A helical minibinder for an Acidobacteriota sigma-70 factor

A phenylalanine near the end of a helix is the landmark of this site. It has a second phenylalanine beside it, leucines and valines nearby, and several arginines around the edges. It belongs to the target, a DNA-directed RNA polymerase sigma-70 factor from Acidobacteriota, and facing it is a minibinder of 67 residues in four helices.

Target sequence: MTESGTDAAAPERRGRVSGRAEDGWTDARLVEACLSGNQAAWAALVERYARLIYSVPRRYQATPEDAEDIFQTVCLELYNALPRLRKVDSLRSWLMTVASHASLAWKTARTRRGHVVDVDDADPVRLSTVDRDLLEDVERDQLVRDAVRSLPERCRELVGILFFEQPPRSYKEVAAHFGLAVGSLGFIRGRCLQKLQKALREAGIARA

Starting binder sequence: MSEEEKKKIYREKMKEFKEAMEKAEESGDPDEIAKVINKGGQEFLNLLAFTPEHMGLEEQEEAVKIF

Predicted complex (target, then binder):
């Protein structure tokens, strides 16, 4: 890893820190520099968030080796998402969300090995009550999406179109897609939501 | 945030969504229904994923019936 000494005093910050200038930059400044090919900015960005990113798979009982794989997956996602991250309100929250999804995917693939993992270099103090609430929200969102995928095809498609598709379709467009009268959609939506609720309860029991 | 505070917030959001859907259904305008779903539908689905300890089983079943 090559550090870049090309960055002048960080223009967005007055509280300069001894050492690398990139350590004092905002997330927005780091992202812009990464997009310009500044490898020192990339290293600083990854180092800034490394303990946060590692902390998430630990909550899902990943082994140290699997936590490293998850970390690498998150870093790849971060790299590929850099152009979109100019507009993100919170890089920290985005990274926690990505790490949660990667950890949940890992856990699903490793059903037999959900035991507690000793990853002791993490500092749990960095996971505030707000951070834990965010992780719970991400887990809940993923449970809902998994339950939707488990629905019969017609319900999966209907719930996907009504609740998740962007840009949204009008109700008339949805009815036309299914060859239904608009008045019938409410009844069918209700039945599909009942099936979704059942799937969510079954997933909640398995999670407990 | 405490479990009781979370339950209160989720119940308030469920009630708001249920009332919005009821008003949209009463209007007879399918575009009003689509607006309510587009605005709050994903949050409603996330509320359905609460464990029984967070939200009563009867409340969950009643909310689905309103849909």
């Amino acid at each position: 890893m090559t550090e870049s000494g090309t960055d002048a005093a960080a223009p967005e910050r007055r509280g300069r820190v001894s050492g690398r200038a990139e350590d004092g930059w905002t997330d927005a400044r780091l992202v812009e520099a990464c997009l310009s090919g500044n490898q020192a900015a990339w290293a600083a960005l990854v180092e800034r968030y490394a303990r946060l990113i590692y902390s998430v798979p630990r909550r899902y009982q990943a082994t140290p080796e699997d936590a490293e794989d998850i970390f690498q997956t998150v870093c790849l996602e971060l790299y590929n998402a850099l152009p979109r991250l100019r507009k993100v309100d919170s890089l920290r929250s985005w990274l926690m969300t990505v790490a949660s999804h990667a950890s949940l995917a890992w856990k699903t693939a490793r059903t037999r090995r959900g035991h507690v993992v000793d990853v002791d270099d993490a500092d749990p103090v960095r996971l505030s009550t707000v951070d834990r609430d965010l992780l719970e929200d991400v887990e809940r969102d993923q449970l809902v999406r998994d339950a939707v995928r488990s629905l019969p095809e017609r319900c999966r498609e209907l719930v996907g179109i009504l609740f998740f598709e962007q840009p949204p379709r009008s109700y008339k467009e949805v009815a036309a897609h299914f060859g239904l009268a608009v008045g019938s959609l409410g009844f069918i939506r209700g039945r599909c939501l009942q099936k979704l609720q059942k799937a969510l309860r079954e997933a909640g029991i398995a999670r407990a | 945030m405490s479990e009781e505070e979370k339950k209160k917030i989720y119940r308030e959001k469920m009630k708001e969504f249920k009332e919005a859907m009821e008003k949209a259904e009463e209007s007879g305008d399918p575009d009003e229904i689509a607006k309510v779903i587009n605005k709050g539908g994903q949050e409603f689905l996330n509320l359905l994923a609460f464990t029984p300890e967070h939200m009563g089983l009867e409340e969950q079943e009643e909310a689905v019936k309103i849909f």

That phenylalanine is the target's Phe163, and its neighbour is Phe164. In the starting model, binder helices 2 and 3 lie against this pair, helix 4 runs along the target helix carrying Leu193 and Gln197, and helix 1 adds salt bridges. All the structures and effects described here come from computer prediction, and none has been confirmed by experiment. Each round makes one mutation in the working design, the best sequence up to that point, and is judged against it.

Round 1. Leu45Gln, in binder helix 3, is predicted to be strongly deleterious. The leucine sits among the target's Val144, Phe163, Phe164 and Leu196, and with glutamine there the binder can no longer be placed reliably. The likely problem is that an amide gives up its hydrogen bonds to water and finds no replacements among these hydrocarbon side chains.

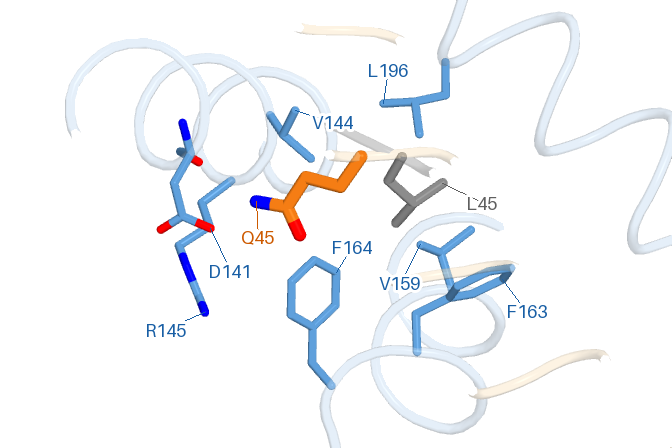
Leu45Gln laid onto the earlier pose, with the old side chain in gray, the new one in orange and target residues, including Val144, Phe163, Phe164 and Leu196, in blue. Each close-up shows one of several predicted models, with close polar atoms joined by dashes; only those that persist from model to model count as bonds in the text.

Round 2. With Leu45Val, computed binding goes down sharply. Valine keeps the position nonpolar, yet no dependable pose emerges. It is a carbon shorter than leucine, branches next to the backbone and is less comfortable in a helix, so it probably cannot fill the space between the target's Val144 and Leu196 in the same way.

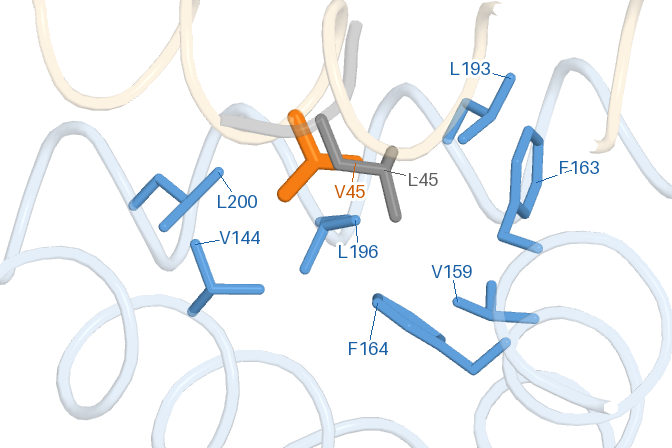
Leu45Val, with target residues including Val144, Phe163, Phe164 and Leu196.

Round 3. Glu61Ile, in helix 4, is expected to hurt badly. The glutamate only grazes the target's Gln197 and Arg201, so its contacts do little to explain why the whole complex becomes uncertain without it. A negative charge near that arginine may be useful even without a steady salt bridge.

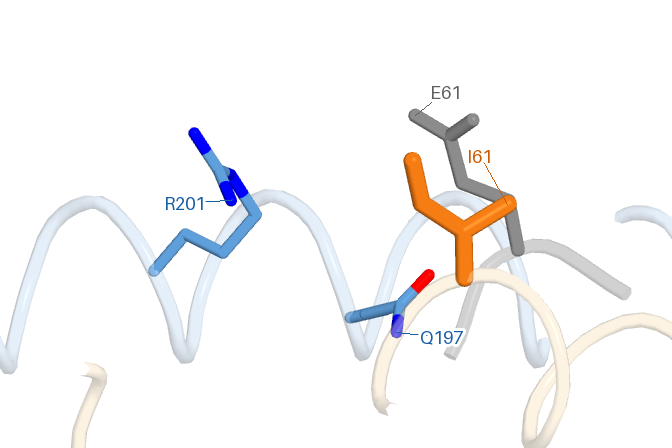
Glu61Ile beside the target's Gln197 and Arg201.

Round 4. Predicted affinity is also much lower for Glu61Leu, which has no trustworthy placement on the target. Leucine is a good helix former, so the branched shape of isoleucine is unlikely to be the whole story of round 3. Both mutations put hydrocarbon in place of a charge next to the target's polar Gln197 and Arg201, a more plausible common cause.

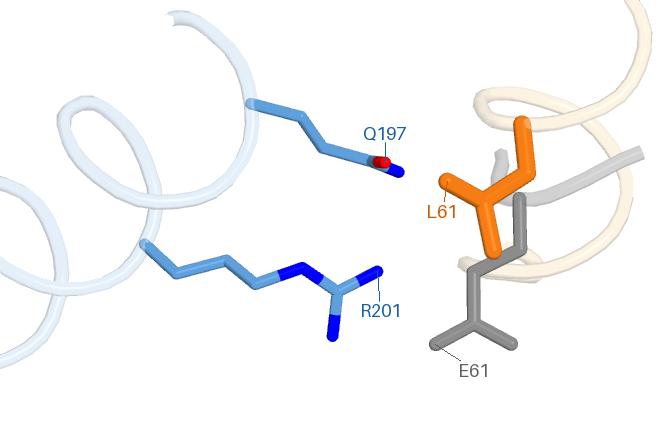
Glu61Leu overlaid on the earlier pose, with the target's Gln197 and Arg201.

Round 5. Ile37Glu, in helix 2, brings a large drop in computed binding. Isoleucine rests against the target's Leu162 and Phe163, whereas the glutamate variant finds no convincing way to dock. Pressing a carboxylate onto that nonpolar surface would mean stripping away its water, a cost that the target's nearby Arg189 apparently does not repay.

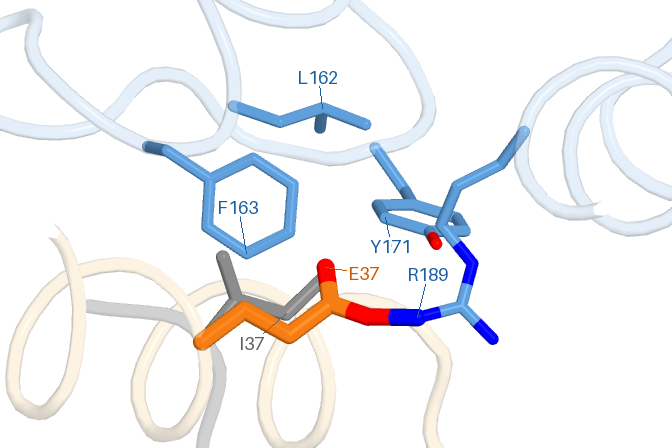
Ile37Glu among the target's Leu162, Phe163, Tyr171 and Arg189.

Round 6. Glu61Val is predicted to be severely deleterious. The light contact with the target's Gln197 and Arg201 again gives way to an unresolved complex. Three aliphatic side chains now behave alike here, which suggests that the glutamate's charge or polarity matters, either to the interface or to the binder's own fold.

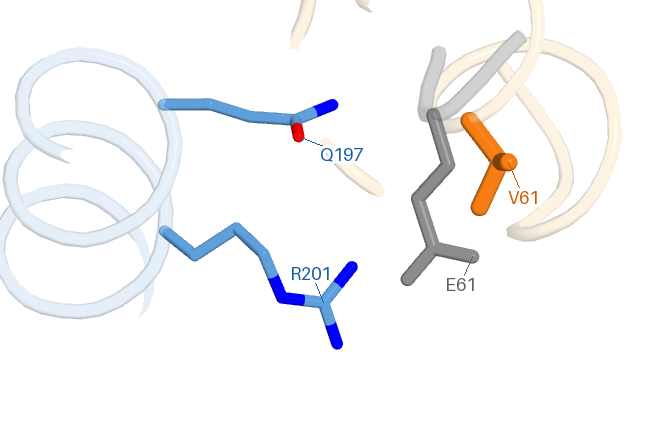
Glu61Val, shown with Gln197 and Arg201 of the target.

Round 7. At the binder's C-terminus, Phe67Asp makes predicted affinity far lower. The ring lies against the target's Phe163, Arg189 and Leu193, and its backbone hydrogen-bonds to Arg189. Aspartate could in principle pair with that arginine, but the model settles on no reliable arrangement, presumably because so much nonpolar surface is gone.

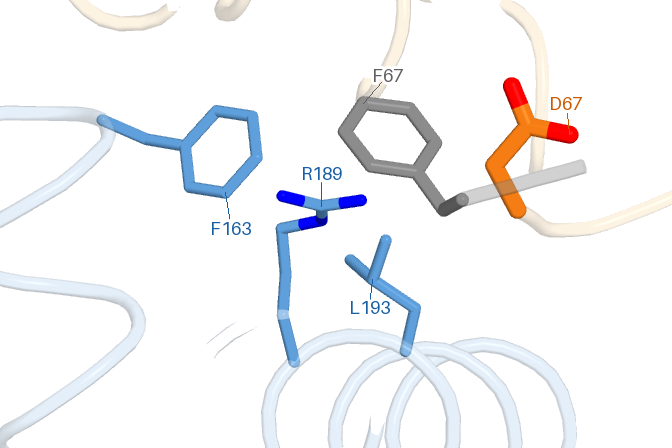
Phe67Asp with the target's Phe163, Arg189 and Leu193.

Round 8. Phe67Gln is likewise expected to hurt a great deal, and it too leaves the pose in doubt. Glutamine is neutral and longer than aspartate, so added charge cannot account for both results. The simpler inference is that the target's Phe163 and Leu193 favor a broad hydrophobic partner. The starting sequence is still the working design.

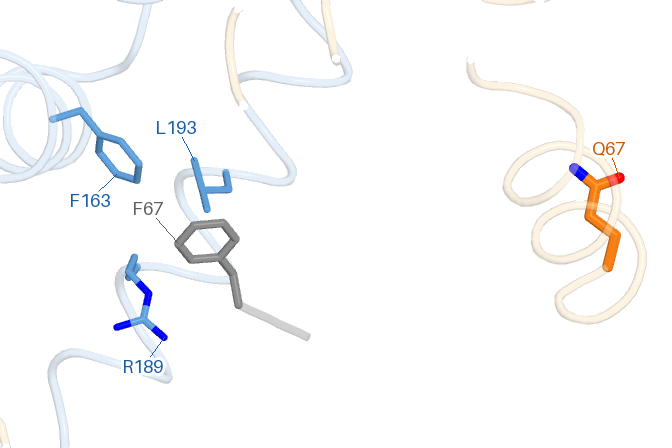
Phe67Gln set onto the earlier pose, near the target's Phe163, Arg189 and Leu193.

Round 9. Gln42Pro, in helix 3, is predicted to be strongly beneficial. Glutamine hydrogen-bonds to the backbone of the target's Phe163 and leans on Phe164; proline keeps only the contact with Phe164. Around it, the binder's Asn38 gains hydrogen bonds to the target's Gln166 and the backbone of Glu165, and the binder's Phe44 meets Phe163, although its Phe67 no longer rests on Arg189 and Leu193. Proline follows two glycines here, and its rigid ring may fix a flexible stretch in a shape that presents the neighbouring residues well. Pro42 enters the working design.

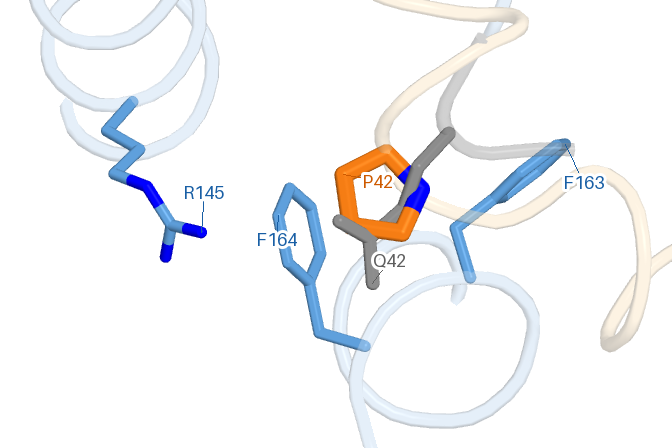
Gln42Pro next to the target's Arg145, Phe163 and Phe164.

Round 10. Computed binding goes down steeply with Asn38Ile. In the working design, this asparagine hydrogen-bonds to the target's Gln166 and to the backbone of Leu162 and Glu165, while touching Pro168. The isoleucine variant cannot be positioned with any certainty. Its side chain is of similar size but neither donates nor accepts hydrogen bonds, so it probably leaves this loop's polar groups without a partner.

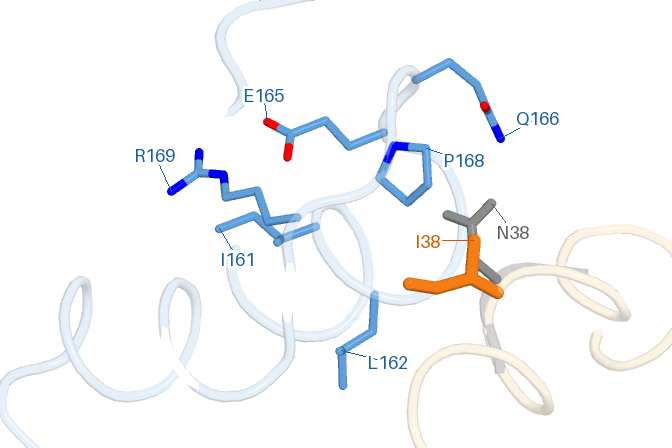
Asn38Ile, with target residues including Leu162, Glu165, Gln166 and Pro168.

Round 11. Val64His, in helix 4, gives a much lower predicted affinity. Valine fits against the target's Leu193, Gln194 and Gln197, while histidine engages only Gln197, adding a hydrogen bond to it. The binder's Phe67 regains Leu193, but the contacts that its Asn38 and Phe44 acquired in round 9 disappear. The larger, more polar ring seems to shift the binder enough to disturb other parts of the interface.

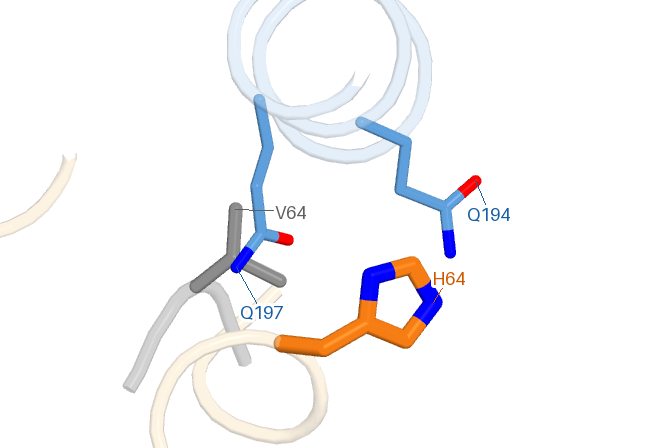
Val64His with the target's Gln194 and Gln197, the old binder laid onto the new pose.

Round 12. Pro42Arg is expected to hurt. Arginine reaches the target's Phe163 as well as Phe164, but it brings a positive charge close to the target's Arg145. The binder also loses the Phe44 contact with Phe163 and the hydrogen bonds from its Asn38 to the Glu165 backbone and from its Asn46 to Asp141. Repulsion and the loss of proline's rigidity may both contribute, and Pro42 stays.

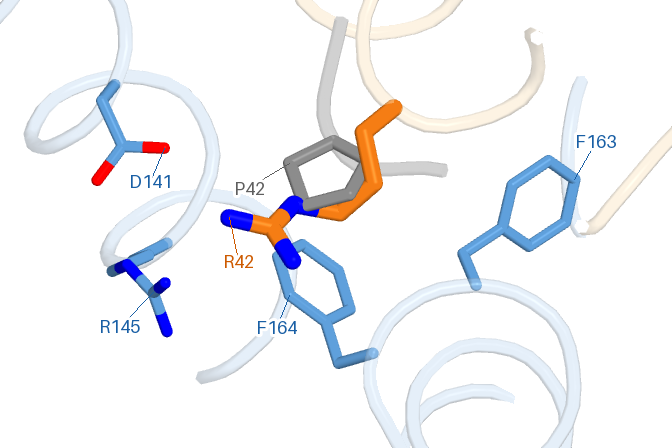
Pro42Arg among the target's Asp141, Arg145, Phe163 and Phe164.

Round 13. Phe50Glu, in helix 3, is predicted to be highly deleterious. The phenylalanine merely brushes the target's Arg140, and although glutamate might look like a natural partner for an arginine, no credible complex results. So faint a contact does not explain the loss; perhaps the ring helps hold the binder's own helices together.

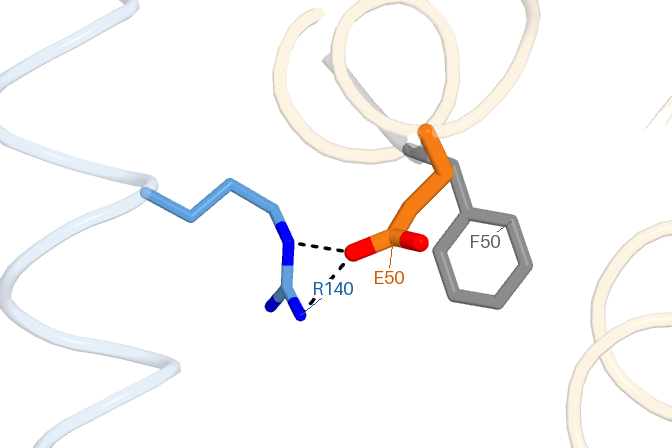
Phe50Glu beside the target's Arg140.

Round 14. For Leu45Phe, predicted affinity is far lower. An aromatic ring is chemically suited to the target's Val144, Phe163, Phe164 and Leu196, but the defined pose seen with leucine is lost. Taken with the valine result, this suggests a pocket that selects for shape, with phenylalanine too bulky to fit.

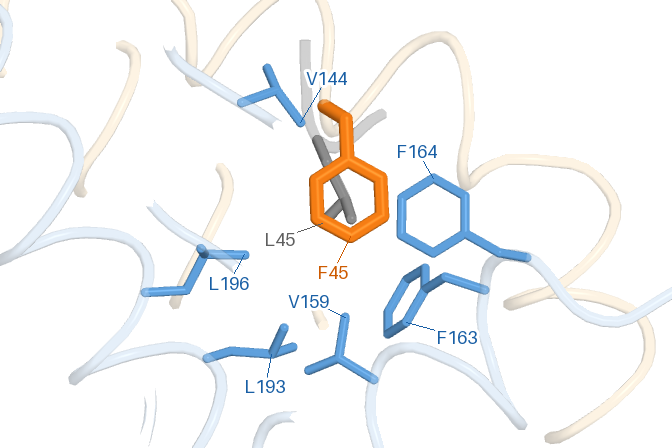
Leu45Phe, with the target's Val144, Val159, Phe163, Phe164, Leu193 and Leu196.

Round 15. With Glu53Gln, in helix 3, computed binding goes up. The glutamate has no lasting contact with the target, whereas glutamine lightly touches Arg140, Leu143 and Arg207. Elsewhere, the binder's Asp31 comes against the target's Ser170, and its Pro52 against Arg201. Removing a negative charge near arginines is not an obvious gain, so a small resettling of the binder seems a likelier cause than the glutamine's own contacts. Gln53 joins Pro42 in the working design.

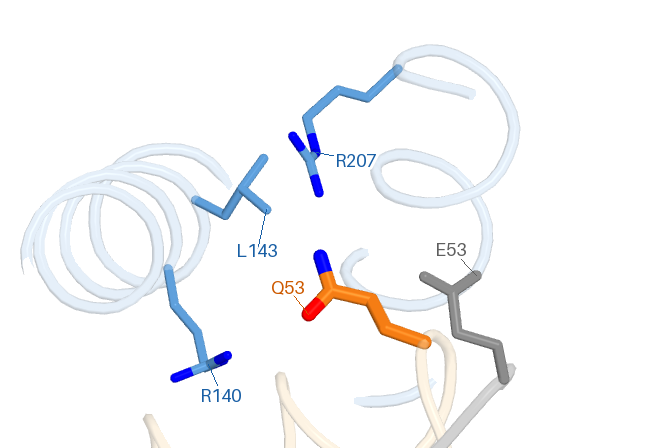
Glu53Gln with the target's Arg140, Leu143 and Arg207, the old binder laid onto the new pose.

Round 16. Phe17Leu, in helix 1, is predicted to be neutral. Neither side chain makes a persistent contact with the target. The binder's Gln53 gains a hydrogen bond to the backbone of the target's Gly204, while its Asn38 loses the one to the Leu162 backbone, and its Asp31 and Phe44 ease away from Ser170 and Phe163 respectively. These shifts have no clear net effect, and the working design keeps Phe17.

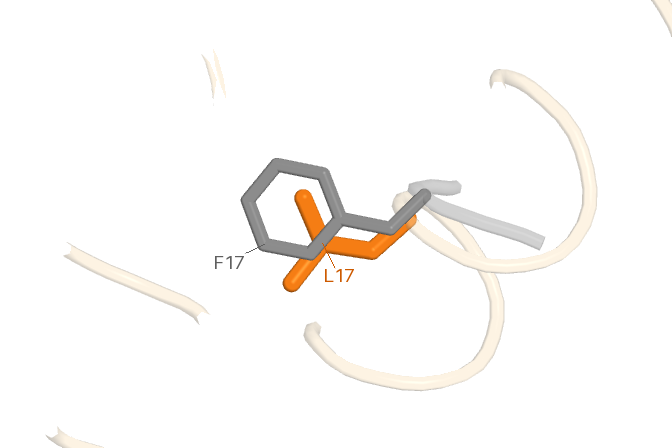
Phe17Leu, with no target residue near enough to be drawn.

Round 17. Leu45Arg is expected to hurt severely. Where leucine nestles against the target's Val144, Phe163, Phe164 and Leu196, arginine yields no well-defined complex. It is both long and charged, so it probably combines the problems of fit and polarity inferred from the other substitutions here.

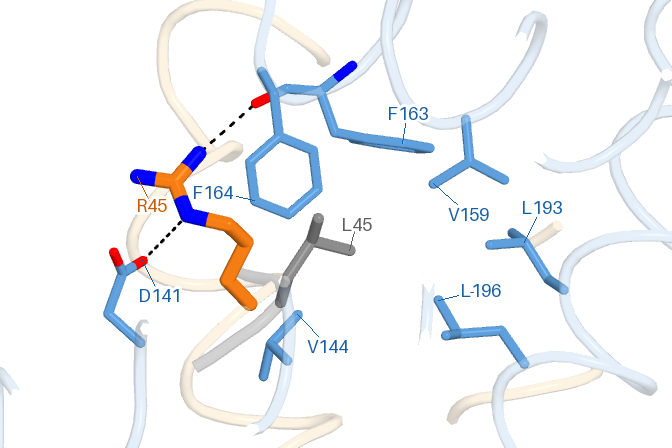
Leu45Arg, with target residues including Asp141, Val144, Phe163, Phe164 and Leu196.

Round 18. Ile33Leu, in helix 2, lowers predicted affinity. Both isomers lie against the target's Tyr171. The binder's Pro52 picks up the target's Leu200 and its Phe67 picks up Leu193, but its Asp31 no longer rests on Ser170. Moving the branch point may alter how this end of the helix sits, though the contacts give no firm explanation. Ile33 is retained.

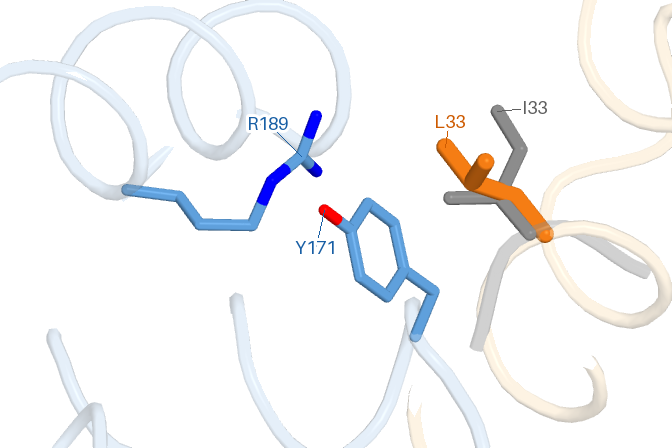
Ile33Leu with the target's Tyr171 and Arg189.

The best design overall is the one from round 15, carrying Gln42Pro and Glu53Gln. Its predicted binding is far better than that of the starting sequence, and its interface is modelled with confidence.

Final binder sequence: MSEEEKKKIYREKMKEFKEAMEKAEESGDPDEIAKVINKGGPEFLNLLAFTPQHMGLEEQEEAVKIF

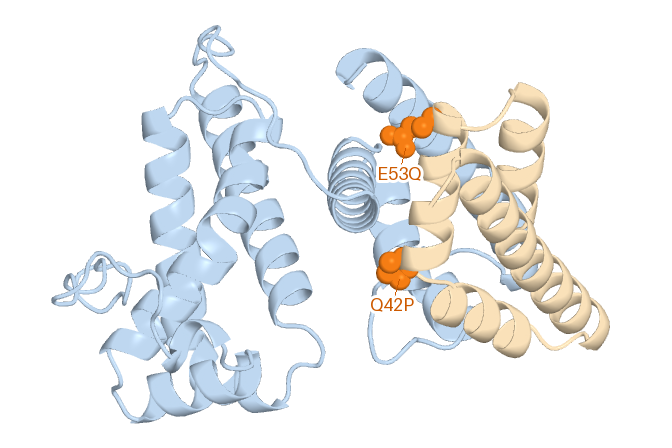
The whole final complex, with the target in pale blue, the binder in pale orange and the side chains of Pro42 and Gln53 as orange spheres.

Against this target, the predictions favor a closely fitted hydrophobic centre around its Phe163 and Phe164. Binder position 45 calls for leucine, with the smaller, larger, polar and charged alternatives tried all faring much worse. Ile37 and Phe67 supply further nonpolar surface against the target's Phe163. To either side, compact branched residues are preferred: valine over histidine at binder position 64, against the target's Leu193 and Gln197, and isoleucine over leucine at 33, against its Tyr171.

Around that centre, the predictions favor proline at binder position 42, an asparagine at 38 that can hydrogen-bond to the target's loop at Glu165 and Gln166, and a neutral glutamine over glutamate at 53. They argue against polar or charged groups in the hydrophobic centre, and against an arginine facing the target's Arg145. They also favor keeping the binder's Phe50 and Glu61: although both had only faint target contacts when mutated, an acid at 50 or an aliphatic side chain at 61 sharply lowers computed binding.